The target was a DUF861 domain-containing protein from Actinomycetota, possibly just one domain of it.

Target sequence: MATTSKAASRSFDQPDEQAEKGGVKIDVVYLGDVKVKHASYPPGWKFSEKMGADRCGDTHVGYMIEGSMRVRLDDGTELATNAGDVFMVPAGHDAWTDEGCKLVQFDEFDSAARRFGL

The starting binder was a 63-residue minibinder: QSEPLVMTVKKDGILYTYSLWKDGDDVMLDVADEKQASYLRRIRLIPRDGKIRVTVELVPKKN

A model of the two together, with the target as the first chain:
């Protein structure tokens, strides 16, 4: 049952993988071929300062658990994601949090994750 | 009843449609692969008492 993709359940209390990248603590669970990440961002974190690139090349689909994050898209659009929000952020953005935040991402892939082995 | 956020994502030449919405406190994500005619994956994020559980199930596609 648990080895099939029909149904599965996991908890971030017992992650399958853990990593720390650019000051971000990342816990990963796998439900078959579905990868889900829980990420904790410290106060003052900014992608363009911490991740070795000016912009994130990955699409993000997720949920903000606590805190907030601001996003600037390459077309100049800005948005904020606050605790309780679901979000979809296309590739080509910068992001930052003044107070820190915790979120979940449902991404199956991204260029940054492949580089860091996530 | 919230309206789903919908996005298409191309991965390895395949289009996926992500539909994201809230069901009470639960966060729902449907992932529909254009090449899979019968089922989509429904992912449920369950944030309770400072813990987060994630479930997945297969849901029949409607024609």
């Amino acid at each position: 049952m648990a080895t099939t993709s029909k149904a599965a359940s996991r908890s971030f209390d017992q992650p399958d993988e853990q990593a720390e990248k650019g000051g971000v603590k990342i816990d990963v669970v796998y439900l078959g071929d579905v990868k889900v990440k829980h990420a904790s961002y410290p106060p003052g974190w900014k992608f363009s300062e911490k991740m070795g690139a000016d912009r994130c090349g990955d699409t993000h689909v997720g949920y903000m658990i606590e805190g907030s994050m601001r996003v600037r898209l390459d077309d100049g659009t800005e948005l904020a994601t606050n605790a309780g929000d679901v979000f979809m952020v296309p590739a080509g953005h910068d992001a930052w949090t003044d107070e820190g935040c915790k979120l979940v991402q449902f991404d199956e892939f991204d260029s940054a994750a492949r580089r860091f082995g996530l | 009843q919230s309206e789903p956020l919908v996005m298409t994502v191309k991965k390895d030449g395949i289009l996926y449609t992500y539909s994201l919405w809230k069901d009470g406190d639960d966060v729902m994500l449907d992932v529909a692969d254009e090449k899979q005619a019968s089922y989509l994956r429904r992912i449920r994020l369950i944030p309770r008492d400072g813990k987060i559980r994630v479930t997945v199930e297969l849901v029949p596609k409607k024609n």

The site combined a hydrophobic sheet face, including the target's Val61, Tyr63, Val86, Met88 and Phe106, with an exposed strand edge from Lys6 to Phe12, which paired with the binder's fifth strand. All structures and binding effects here were computed, not measured. Each trial mutated the baseline, meaning the best binder so far, and was compared with it.

## Trial 1: positions 11, 29 and 45

Lys11→Leu, Leu29→Lys and Leu45→Met made the modelled interaction much weaker. The binder's Lys11 had hydrogen-bonded to the target's Glu108 backbone, Leu29 had touched target Phe106, and Leu45 had sat against target Tyr63, Val104 and Phe106. The variant could not be placed reliably, so its contacts were unknown and no single mutation could be blamed.

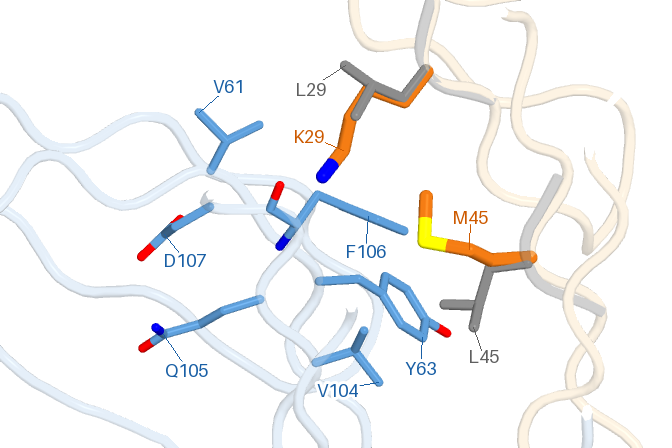
Leu29→Lys and Leu45→Met, laid onto the earlier pose near target Tyr63, Val104 and Phe106, with old side chains gray, new ones orange and target residues blue. The close-ups each come from a single predicted structure, whose polar contacts are dashed; the description keeps to bonds found in a majority of the models.

## Trial 2: positions 5, 41 and 45

Leu5→Ile, Arg41→Lys and Leu45→Ile were predicted to be damaging. The binder's Leu5 had covered target Val86 and Met88, while Arg41 had formed a salt bridge with target Asp33. No dependable pose emerged. Charge and hydrophobicity were conserved, so isoleucine's branching near the backbone or lysine's different reach may have mattered.

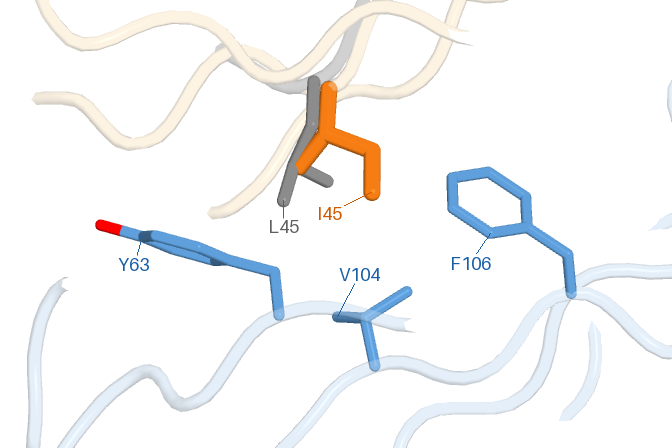
Leu45→Ile beside target Tyr63, Val104 and Phe106.

## Trial 3: positions 7 and 27

With Met7→Leu and Val27→Ile, the modelled interaction got weaker. The binder's Met7 had lain against target Thr59 and Met88, and Val27 against Tyr63 and Val86. The new arrangement was uncertain, but a less flexible chain at 7 or extra bulk at 27 could have spoiled the fit.

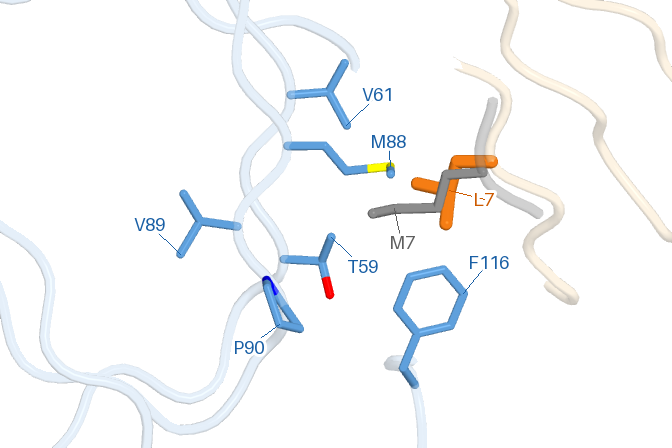
Met7→Leu near target Thr59, Met88 and Pro90.

## Trial 4: positions 7 and 29

Pairing Met7→Leu with Leu29→Trp was also predicted to be damaging, and left the binder's position unresolved. Tryptophan may have been too large where leucine had met target Phe106, although the repeated loss of binder Met7 was an equally plausible cause.

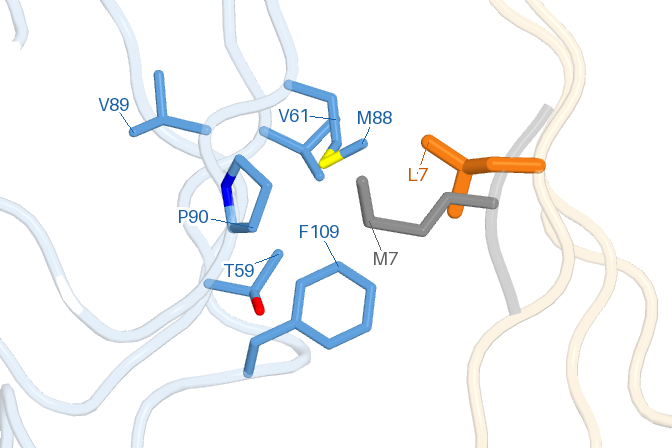
Met7→Leu with target Thr59, Val61 and Met88.

## Trial 5: positions 5, 41 and 57

The modelled interaction became far weaker after Leu5→Ile, Arg41→Gln and Glu57→Pro. Glutamine lacked the charge for a salt bridge to target Asp33. The binder's Glu57 had only grazed target Lys6 and Ala7, but it lay in the pairing strand, which proline could have distorted. There was no trustworthy pose to check this against.

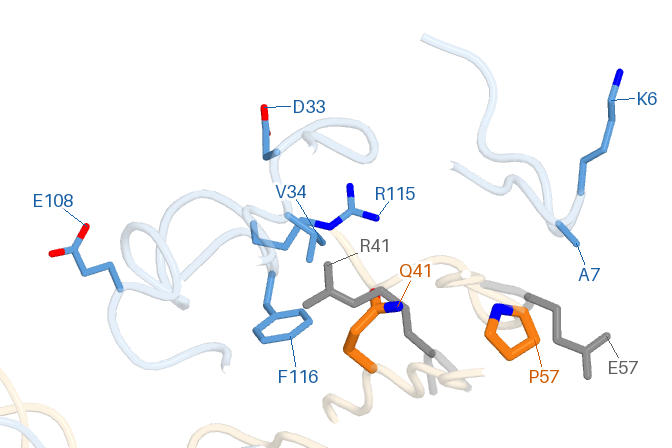
Arg41→Gln and Glu57→Pro near target Asp33, Lys6 and Ala7.

## Trial 6: positions 5, 29 and 41

Leu5→Glu, Leu29→Ile and Arg41→Gln weakened the modelled interaction. They put a charge where leucine had covered target Val86 and Met88, reshaped the side chain facing Phe106, and removed the positive partner of target Asp33. Any of these might have contributed, as the complex could not be modelled with confidence.

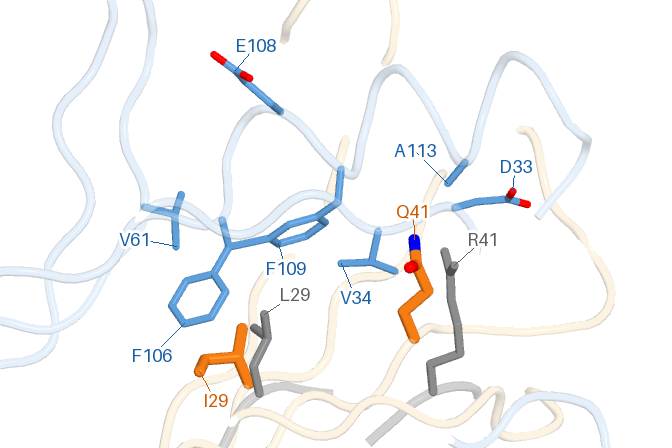
Arg41→Gln and Leu29→Ile with target Asp33, Val34 and Phe106.

## Trial 7: positions 20, 53 and 56

Leu20→Asp, Arg53→Lys and Val56→Ile were predicted to be severely damaging. The binder's Leu20 had rested against target Val86 and Met88, Arg53 had skimmed the target's edge strand, and Val56 had paired with its Ala8 and touched Leu31. No reliable pose resulted. Burying aspartate on a greasy surface is costly, making it the likeliest suspect.

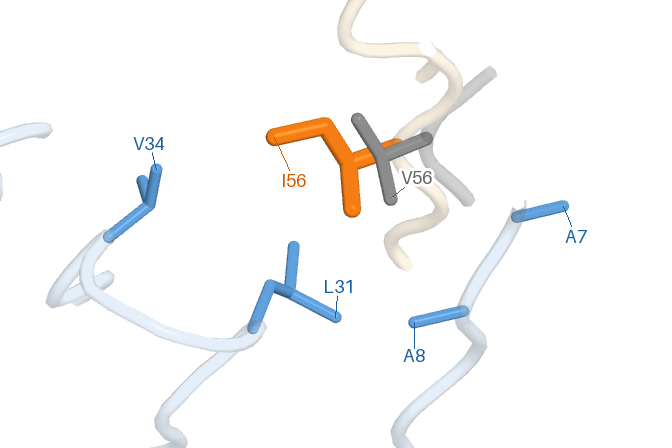
Val56→Ile near target Ala8, Leu31 and Val34.

## Trial 8: positions 11 and 58

Lys11→Met with Leu58→Val was predicted to be tolerated, with no clear gain. The binder's Met11 kept contact with target Phe109 but lost the hydrogen bond to Glu108. Binder Val58 gave up the backbone pairing with target Lys6 and merely brushed Thr4. Both hydrogen bonds therefore seemed dispensable, but the baseline was kept.

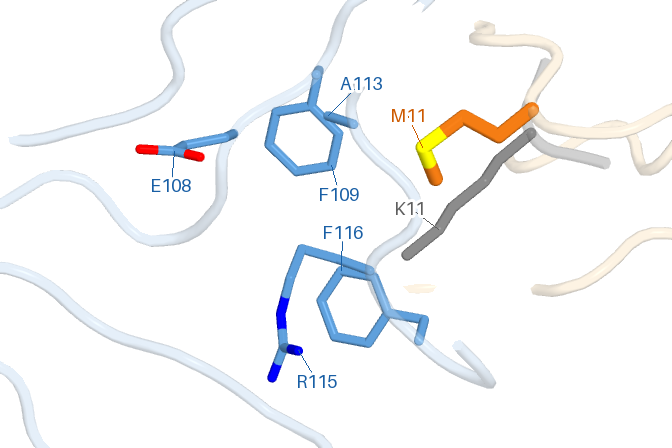
Lys11→Met beside target Glu108 and Phe109.

## Trial 9: positions 29 and 54

After Leu29→Arg and Val54→Thr, the modelled interaction was essentially unchanged, and neither was carried forward. The binder's Arg29 still lay against target Phe106, presumably using its long hydrocarbon stem, so charge at 29 alone was an unlikely explanation for trial 1. Binder Thr54, shaped like valine, kept the backbone bond to target Arg10 and contact with Leu31, but lost Phe12 and Val36. Binder Tyr18 traded contact with target Val61 for a hydrogen bond to the Glu108 backbone.

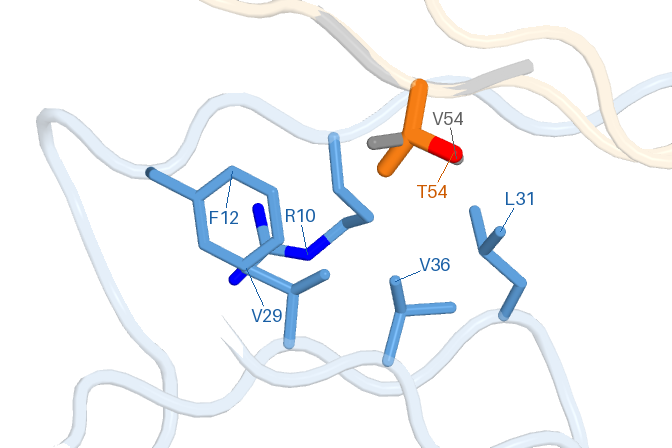
Val54→Thr among target Arg10, Phe12, Leu31 and Val36.

## Trial 10: positions 20 and 45

Leu20→Val and Leu45→Pro left the modelled interaction much weaker, with no credible placement. Both shortened side chains that had reached the target's hydrophobic face, at Val86 and Met88 and at Tyr63, Val104 and Phe106 respectively. Proline, lacking a backbone NH, may also have disrupted the binder's fourth strand.

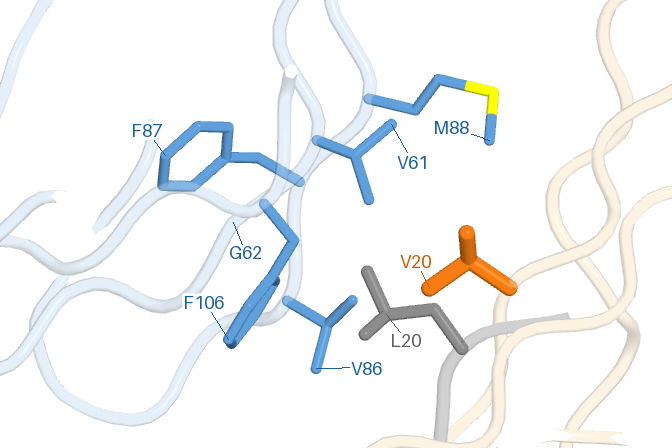
Leu20→Val near target Val86, Phe87 and Met88.

## Trial 11: positions 51, 52 and 54

Lys51→Tyr, Ile52→Leu and Val54→Asn were predicted to be highly damaging. The binder's Lys51 had formed a salt bridge with target Asp13, and Ile52 had paired with target Phe12 and touched Ile65. The new contacts could not be established. Besides losing the charge, the pairing strand lost β-branched residues, which favor an extended backbone; threonine had preserved that branching at 54.

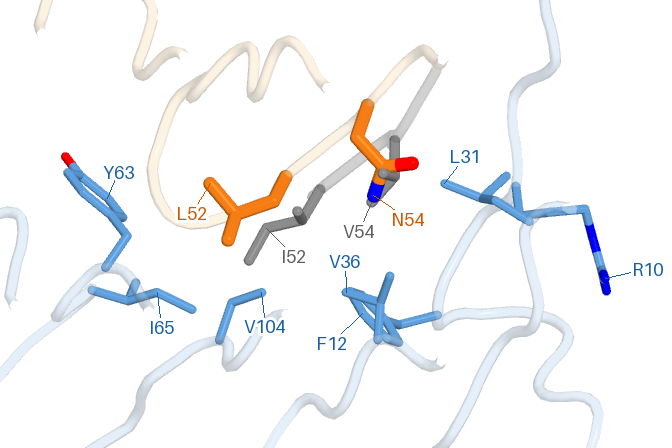
Val54→Asn and Ile52→Leu around target Phe12, Leu31 and Ile65.

## Trial 12: positions 7, 20 and 52

A weaker modelled interaction followed Met7→Thr, Leu20→Gln and Ile52→Val. The first two made the binder more polar over target Met88, and the third shortened its reach toward target Phe12 and Ile65. Poorer hydrophobic coverage was a reasonable inference, though the pose was too uncertain to confirm it.

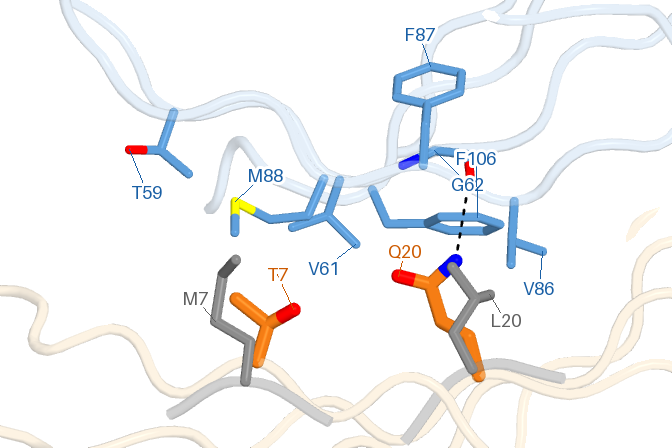
Leu20→Gln and Met7→Thr near target Thr59, Val86 and Met88.

## Trial 13: positions 27, 45 and 48

The combination of Val27→Ile, Leu45→Ile and Arg48→Lys was predicted to be damaging. The binder's Arg48 had made no lasting target contact, whereas Val27 and Leu45 had both met target Tyr63. Altered packing around that ring was plausible, but no firm pose supported it.

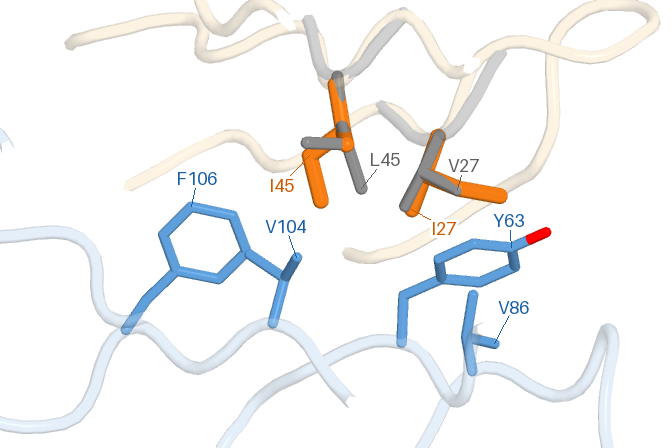
Leu45→Ile and Val27→Ile around target Tyr63, Val86 and Phe106.

## Trial 14: positions 11 and 54

Lys11→Val plus Val54→Phe gave a weaker modelled interaction and no settled pose. Phenylalanine may have crowded the space that valine had filled among target Phe12, Leu31 and Val36. At binder position 11, valine also lacked the reach of lysine or the tolerated methionine.

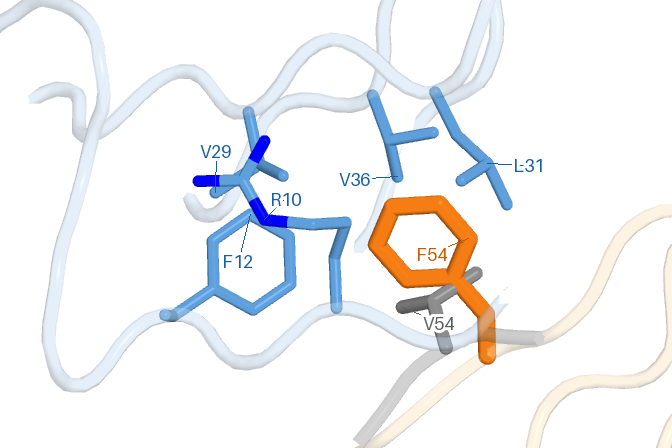
Val54→Phe among target Phe12, Leu31 and Val36.

## Trial 15: positions 11 and 52

When Lys11→Val was joined by Ile52→Arg, the modelled interaction again got weaker. Arginine brought length and charge where isoleucine had nestled against target Phe12 and Ile65. That looked unsuitable, but the binder's placement was unclear and the mutation at 11 could also have been responsible.

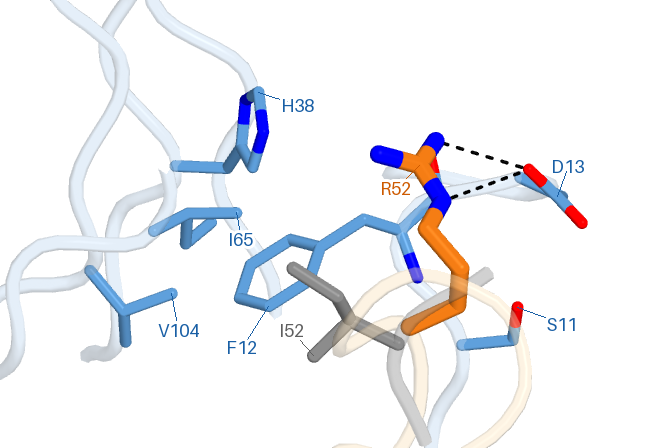
Ile52→Arg near target Phe12, His38 and Ile65.

## Trial 16: positions 45, 51 and 53

Leu45→Ile, Lys51→Arg and Arg53→Val were predicted to be damaging, and no convincing complex emerged. Arginine at 51 retained the charge facing target Asp13, and binder Arg53 had made only glancing contacts. Suspicion thus fell on Leu45→Ile, which accompanied a predicted loss each time but was never tested alone.

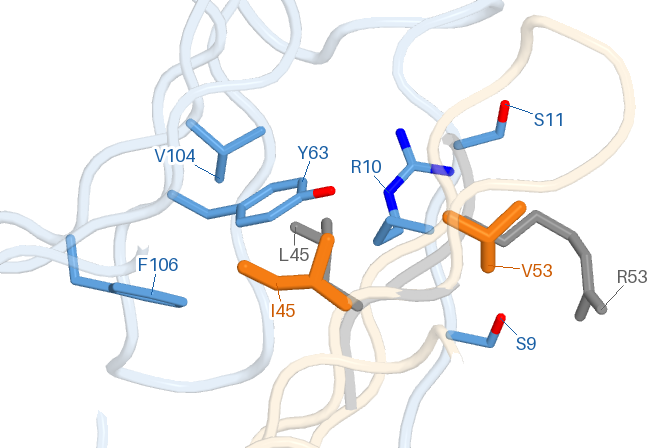
Leu45→Ile and Arg53→Val with target Tyr63, Phe106 and Ser9 to Ser11.

## Trial 17: positions 39 and 47

Tyr39→Arg and Pro47→Ile made the modelled interaction stronger and became the new baseline. Neither original residue had touched the target consistently, and binder Arg39 still did not. Binder Ile47, however, reached target Tyr63, plausibly extending the hydrophobic contact while restoring a backbone NH to the fourth strand. Elsewhere, binder Ile52 gained contact with target His38, and binder Val27 lost target Val86.

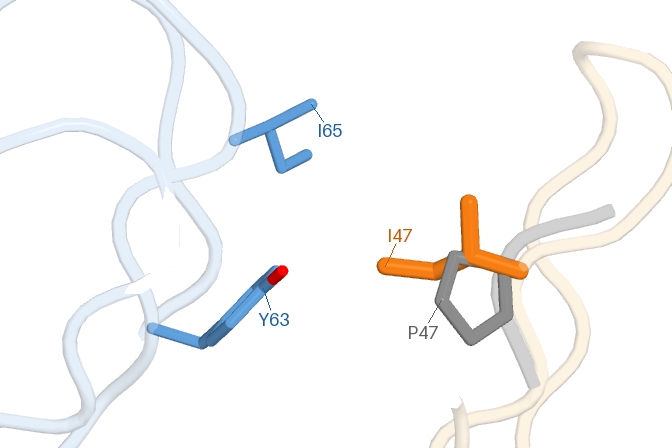
Pro47→Ile beside target Tyr63 and Ile65.

## Trial 18: positions 39 and 47

Arg39→Tyr and Ile47→Leu were predicted to be tolerated, about level with the baseline, which stayed in place. The restored binder Tyr39 made no regular contact. Binder Leu47 touched target Tyr63 and Ile65, and binder Leu20 picked up target Phe87. This suggested that the preceding gain came mainly from replacing proline at 47 with a larger aliphatic residue.

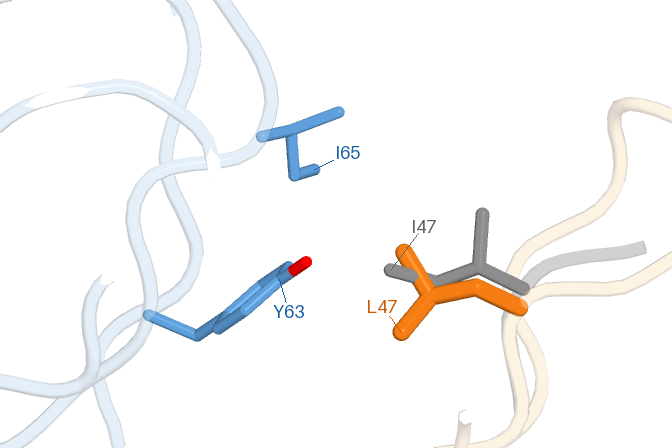
Ile47→Leu next to target Tyr63 and Ile65.

## Trial 19: positions 33, 36 and 41

Asp33→Thr, Gln36→Gly and Arg41→Tyr were predicted to be advantageous and were carried forward. The binder's Tyr41 replaced the salt bridge to target Asp33 with a hydrogen bond, while also contacting target Val34 and Phe109. Its ring offered a broad surface that the lysine and glutamine tried earlier lacked. Binder Thr33 newly touched target Ala113, and position 36 remained without steady contact.

Binder Lys11 also gained a salt bridge to target Asp110, and binder Ile14 reached target Arg114, while some contacts with target Phe106 and Val34 lapsed. Closer engagement of the target's C-terminal helical region probably helped, but the mutations shared the credit.

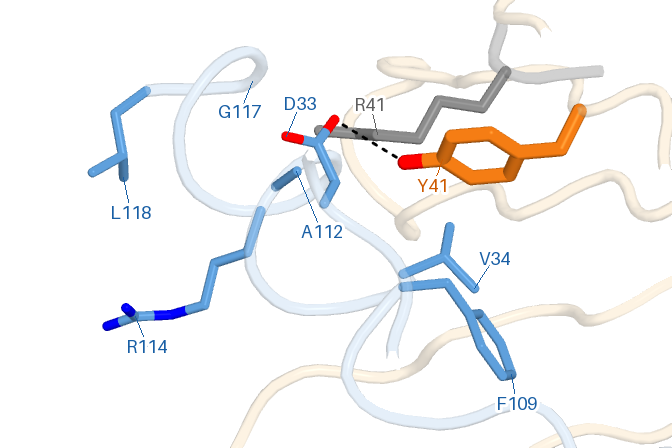
Arg41→Tyr among target Asp33, Val34 and Phe109.

## The overall best design

Trial 19 produced the best design, with a confidently modelled interface and a far stronger predicted interaction than the start. It carried Asp33→Thr, Gln36→Gly, Tyr39→Arg, Arg41→Tyr and Pro47→Ile.

Final sequence: QSEPLVMTVKKDGILYTYSLWKDGDDVMLDVATEKGASRLYRIRLIIRDGKIRVTVELVPKKN

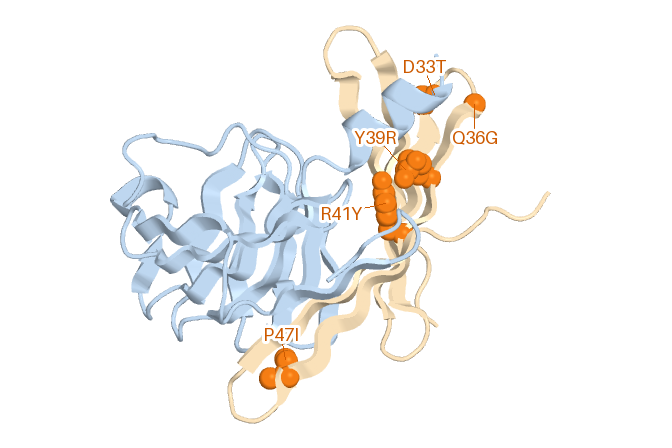
The final complex, with the target pale blue, the binder pale orange and the side chains that differ from the start as orange spheres.

Most mutations came in groups, so preferences at single positions remained inferences. The predictions favored hydrophobic coverage of the target's Tyr63, Val86, Met88 and Phe106 by binder Leu5, Met7, Leu20, Val27, Ile43 and Leu45. They also favored β-branched residues at binder positions 52, 54 and 56, whose backbones paired with target Phe12, Arg10 and Ala8. Isoleucine or leucine suited position 47, although its Tyr63 contact did not persist in the final model.

Around that core, the predictions favored tyrosine at binder position 41, small residues at 31 and 33 against target Ala113, and positive partners for the target's aspartates. In the final model, binder Lys11 met Asp110, Arg39 had come to meet Asp33, and Lys51 met Asp13. They argued against polar or shortened side chains over target Val86 and Met88, a bulky ring at binder position 54, proline within the contacting strands, and assuming that isoleucine could stand in for Leu45.